# Exploring a minibinder for signal peptidase I

Our target is signal peptidase I from Actinomycetes.

Target sequence: MDDNVYVGNAGKDAAVDRGWLLGHFKPDGDPRHSDDLEIKWGVHPRGDRRAQWVRGEERTALQVLVSGRFRVEFPGRSVVLEEQGDYVVWGRGVDHSWVAEEESVVLTVRWPSVPGYAVPQEPAGE

Starting minibinder: SFAALSPGEKKEYLALRQEYREALAEQLKRQKIQISASYFDRIVAALMEMSGDDADEYIVSIR

Every structure and outcome here is computed rather than measured, with each effect judged by comparing predicted interfaces.

## Step 1: Val60→Leu

We begin in the binder's third helix, where Val60 rests against the target's Asp17. With leucine here, the design ranks worse, so valine stays.

Leucine reaches further, adding the target's Trp20 and Phe25, while the binder's Asp53 and Asp56 lose polar contacts. Perhaps the extra bulk nudges the helix out of place.

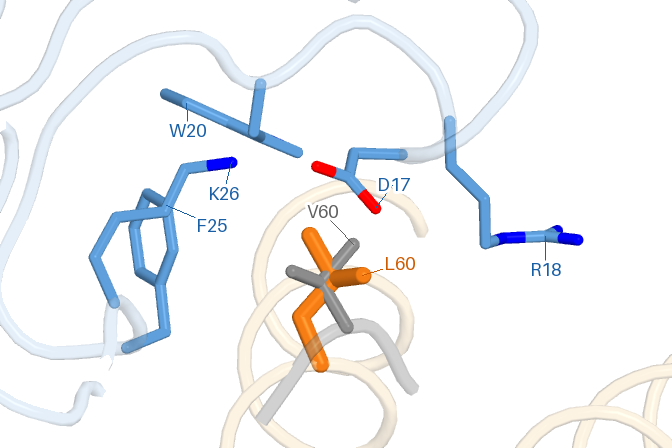
Val60→Leu near the target's Asp17, Trp20 and Phe25, with the old side chain gray, the new one orange and target residues blue. Here and below, any dashes link polar atoms that lie close in one sampled model; the discussion ignores those that don't recur across predictions.

## Step 2: Ser51→Ala

Ser51, in the loop before the third helix, only grazes the target's Arg50. Changing it to alanine leaves the prediction about level, and we keep the parent sequence, our best design so far.

Alanine makes the same faint contact, so the serine hydroxyl seems to contribute little.

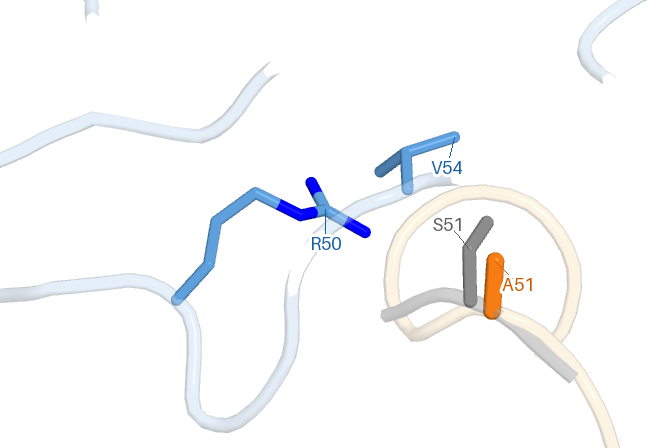
Ser51→Ala beside the target's Arg50 and Val54.

## Step 3: Asp56→Glu

Back in the third helix, Asp56 lies against the target's Arg18 and forms salt bridges with it and Lys40. We lengthen it to glutamate, and the modelled interaction gets weaker. Aspartate remains.

The bridges survive, but neither this residue nor the binder's Ile59 packs against Arg18 any longer. The shorter acid probably allows a closer fit.

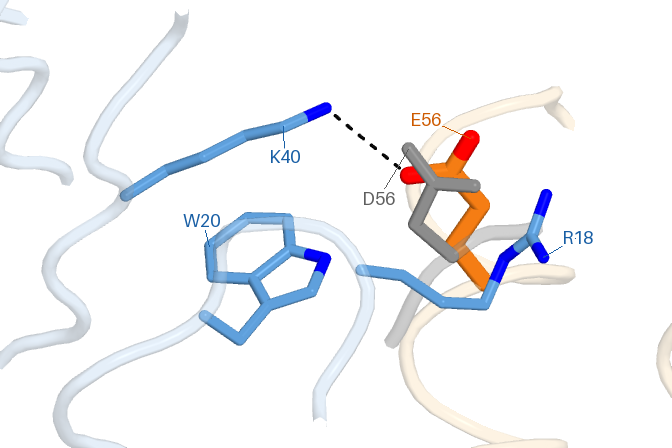
Asp56→Glu with the target's Arg18, Trp20 and Lys40.

## Step 4: Asp54→Leu

Nearby, Asp54 pairs with the target's Arg59 and Arg110 and touches Tyr117, though it also sits close to the target's negatively charged Glu57. Leucine brings a predicted loss and is set aside.

It keeps only the Tyr117 contact, and the binder's second helix loses contacts with the target's Pro120 and Gln121. The salt bridges apparently outweigh any repulsion.

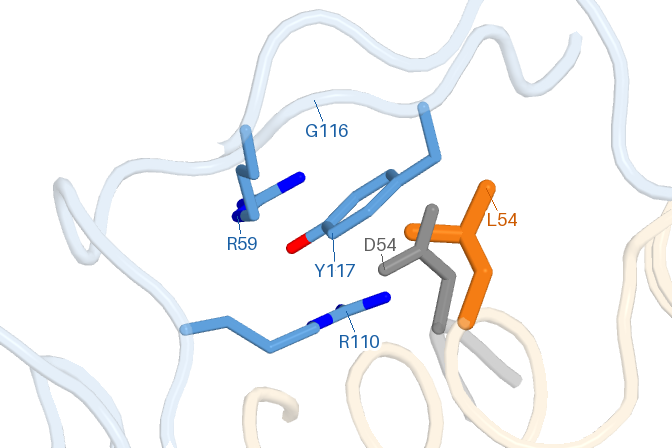
Asp54→Leu among the target's Arg59, Arg110, Gly116 and Tyr117.

## Step 5: Ile59→Val

The binder's Ile59, also in the third helix, leans on the target's Arg18. Trimming it to valine makes little predicted difference, so the parent sequence stands.

Valine still reaches Arg18, suggesting that the extra carbon is dispensable.

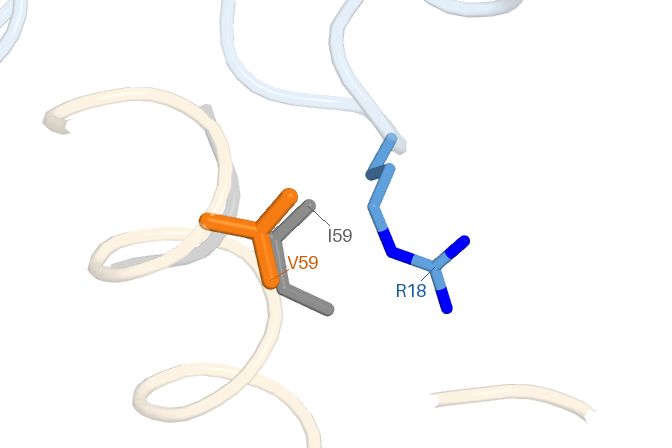
Ile59→Val next to the target's Arg18.

## Step 6: Tyr58→Gln

Next door, Tyr58 lays its ring against a target loop, at Tyr117, Val119 and Pro120. The glutamine variant comes out behind in the prediction, and we retain tyrosine.

Glutamine touches Tyr117 and hydrogen-bonds to its backbone, but lets go of Val119 and Pro120. That bond seems a poor trade for a broad nonpolar surface.

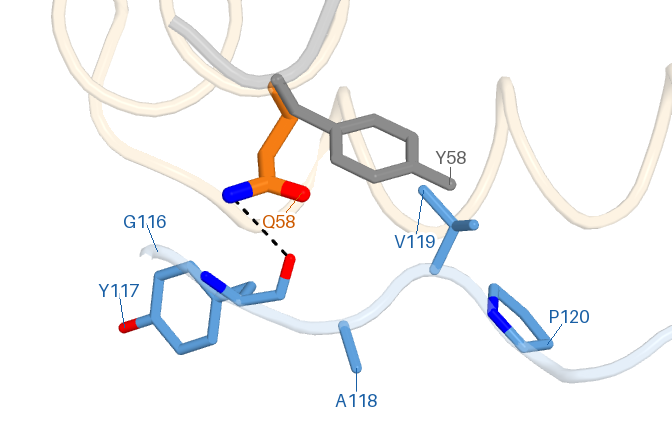
Tyr58→Gln along the target's loop from Gly116 to Pro120.

## Step 7: Glu19→Asp

Over in the first helix, Glu19 forms a salt bridge with the target's Arg18. Shortened to aspartate, it ranks about the same, and the substitution is not adopted.

The bridge persists, so either acid appears able to reach this arginine.

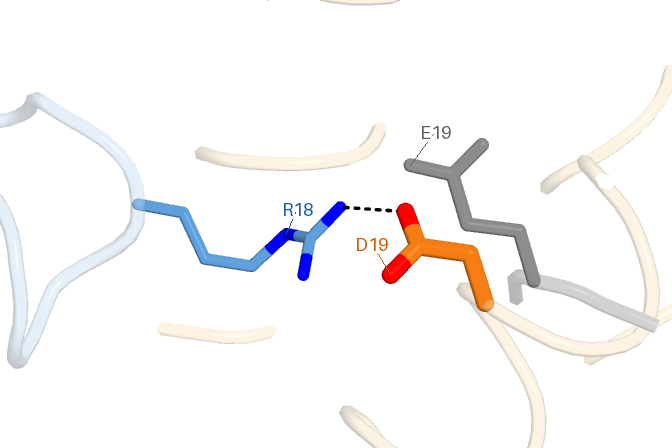
Glu19→Asp with the target's Arg18.

## Step 8: Glu57→Tyr

Now consider the binder's Glu57, in the third helix. It packs against the target's Trp20 and Phe25 and pairs with Arg59 and Arg110, but lies close to another acid, Glu38. Tyrosine produces a large predicted loss, so we discard it.

The binder can no longer be placed reliably, leaving no contacts to interpret. A large ring may simply not fit this crowded site.

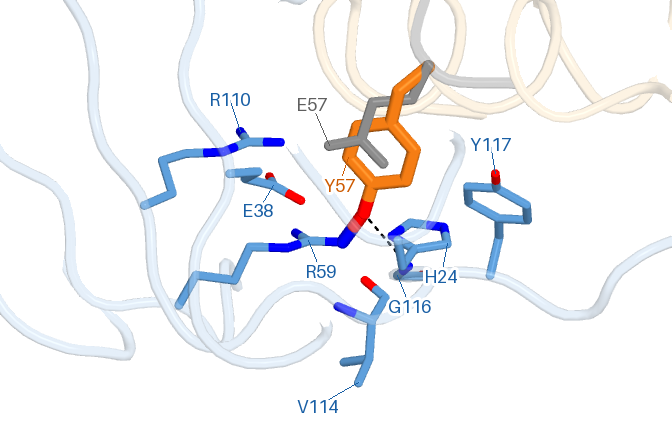
Glu57→Tyr amid the target's His24, Glu38, Arg59, Arg110 and Tyr117.

## Step 9: Glu57→Gln

At the same position, between the target's aromatic rings, its arginines and Glu38, we try glutamine. The modelled interaction gets stronger, and this becomes the parent sequence.

Glutamine gives up the salt bridges but keeps Trp20 and Phe25 and hydrogen-bonds to Glu38. The likely benefit is that an amide of similar size turns repulsion into attraction. The binder's Asp53 also takes over the target's Arg110 from Asp54, and Asp56 releases Lys40, but those shifts accompany the loss in step 1 too.

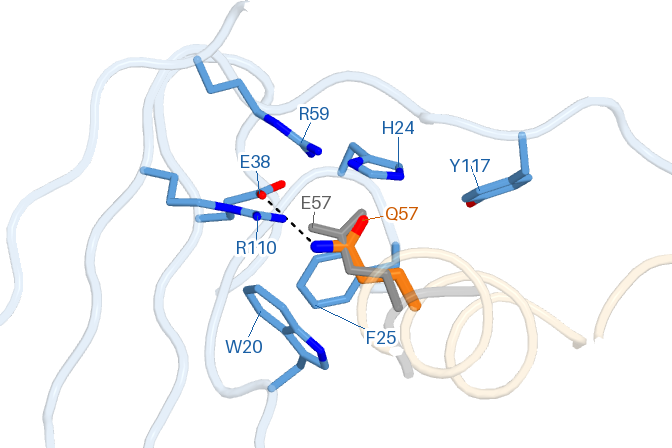
Glu57→Gln with the target's Trp20, Phe25, Glu38, Arg59 and Arg110.

## Step 10: Asp56→Arg

In this parent sequence, Asp56 still packs and pairs with the target's Arg18. We reverse its charge with arginine, and the design ranks far worse. We stay with aspartate.

No dependable binding arrangement emerges. A long, positive side chain probably repels Arg18; together with step 3, this suggests that both charge and length matter.

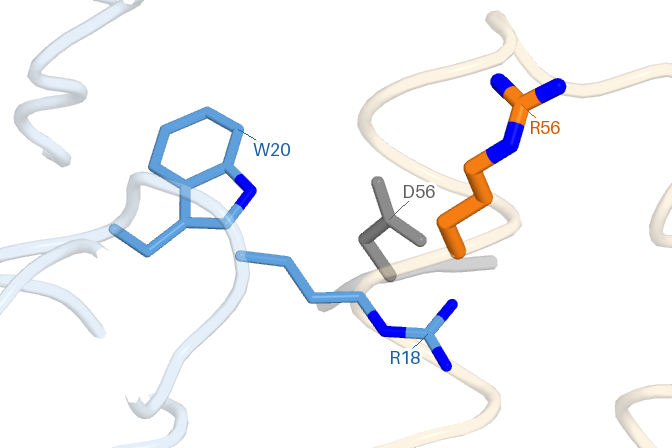
Asp56→Arg near the target's Arg18 and Trp20.

## Step 11: Tyr58→Phe

We return to Tyr58, against the target's Tyr117, Val119 and Pro120, and remove just its hydroxyl. The prediction hardly moves, and tyrosine stays.

Phenylalanine preserves all that packing, which points to the ring as the useful part.

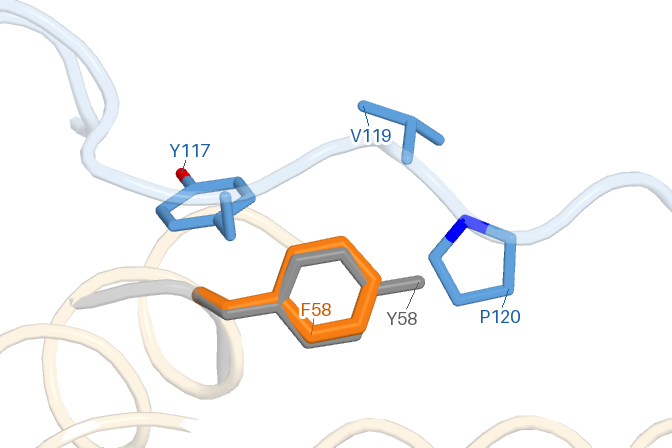
Tyr58→Phe against the target's Tyr117, Val119 and Pro120.

## Step 12: Ser61→Leu

Near the end of the third helix, Ser61 touches the target's Phe25. Leucine comes out behind in the prediction and is not carried forward.

It touches the same ring and finds no new partner. The contacts do not explain this loss.

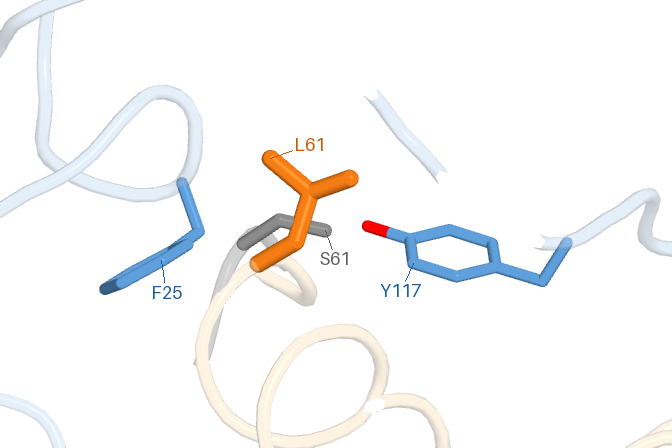
Ser61→Leu beside the target's Phe25 and Tyr117.

## Step 13: Arg63→Leu

The binder's C-terminal Arg63 hydrogen-bonds to the backbone of the target's Phe25 and rests on Pro27. With leucine, the modelled interaction gets much weaker, so arginine is retained.

The variant's placement is too uncertain to read. Arginine may anchor the tail through a reach and hydrogen-bonding ability that leucine lacks.

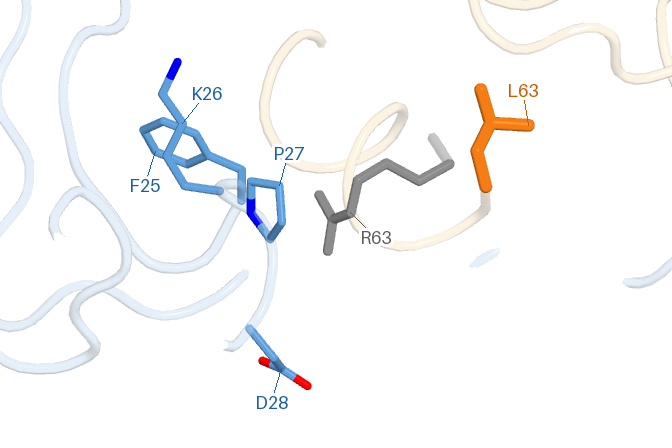
Arg63→Leu, laid onto the earlier design's pose, near the target's Phe25, Lys26, Pro27 and Asp28.

## Step 14: Ile43→His

Moving to the second helix, we find Ile43 against the target's Pro120. Histidine gives neither a clear predicted gain nor a loss, leaving the parent sequence in place.

It also packs against the proline, so this contact seems to tolerate a more polar ring.

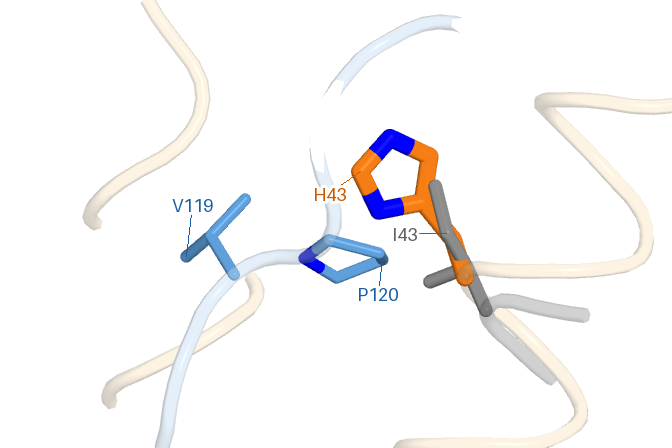
Ile43→His by the target's Val119 and Pro120.

## Step 15: Tyr58→Glu

Here we exchange Tyr58, the ring covering the target's Tyr117, Val119 and Pro120, for glutamate. The result is a large predicted loss, and we keep tyrosine.

Glutamate retains Tyr117 and Val119 but misses Pro120, and the binder's second helix loses contacts with the target's Pro120, Gln121 and Glu126. Comparing this with glutamine and phenylalanine, we can infer that the patch favors a ring and accommodates a negative charge especially poorly.

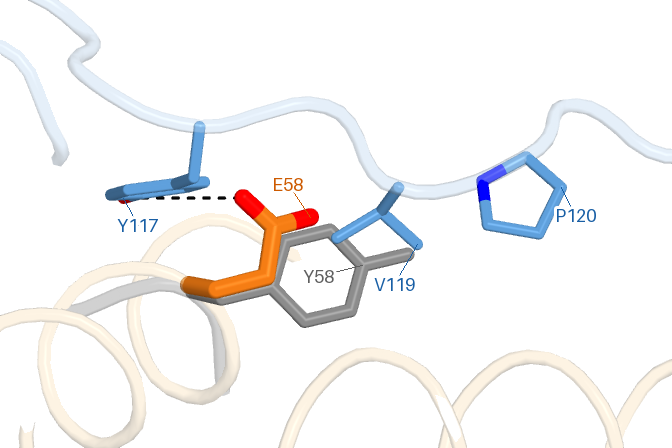
Tyr58→Glu facing the target's Tyr117, Val119 and Pro120.

## Step 16: Ser51→Glu

In the current parent sequence, the loop residue Ser51 has no lasting contact with the target. We substitute glutamate and see a predicted gain, making this the new parent sequence.

Glutamate forms a salt bridge with the target's Arg50 and packs against Val54. Its length and charge probably engage partners that serine and alanine leave largely unused.

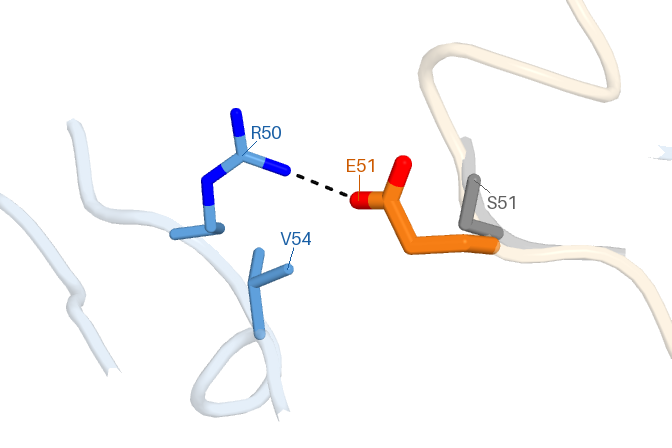
Ser51→Glu beside the target's Arg50 and Val54.

## Step 17: Arg42→Val

Arg42, in the second helix, hydrogen-bonds to the backbone of the target's Gln121 and touches Pro123. Valine ranks about level with it, and the parent sequence is unchanged.

The Pro123 contact remains while the hydrogen bond disappears, suggesting that this bond adds little.

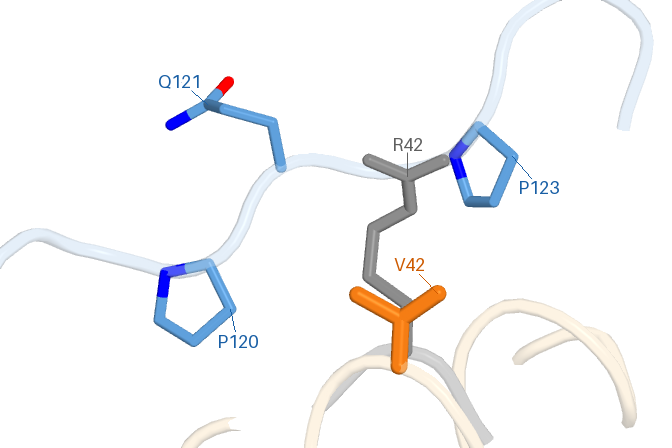
Arg42→Val near the target's Pro120, Gln121 and Pro123.

## The resulting design

Our best design carries Ser51→Glu/Glu57→Gln. It ranks far better than the starting binder, and its interface is predicted with confidence.

Final sequence: SFAALSPGEKKEYLALRQEYREALAEQLKRQKIQISASYFDRIVAALMEMEGDDADQYIVSIR

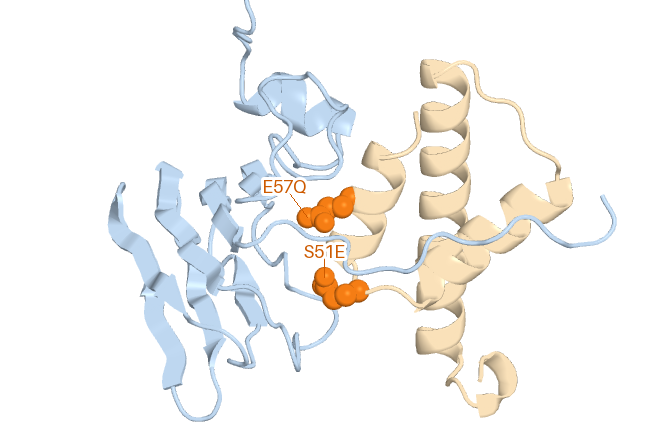
The final complex, with the target pale blue, the binder pale orange and the side chains that differ from the start as orange spheres.

## What this target wants

The predictions favor an interface carried mainly by the binder's third helix and its flanking loops. Acids suit the target's arginines: glutamate at binder position 51 for Arg50, and aspartates at 54 for Arg59 and at 56 for Arg18. The binder's Asp53 adds salt bridges, though we never vary it. At position 57, facing the target's Glu38, neutral glutamine is preferred.

Binder position 58 calls for an aromatic ring against the target's Tyr117–Pro120 loop, which the second helix also contacts. Small residues suit positions 60 and 61, and arginine is favored at 63, by the target's Phe25 and Pro27. Binder positions 19, 42, 43 and 59 tolerate the alternatives tried.

The predictions argue against extra bulk at binder positions 57, 60 and 61, a longer or positive side chain at 56, glutamine or glutamate in place of the ring at 58, and leucine in place of the charges at 54 and 63.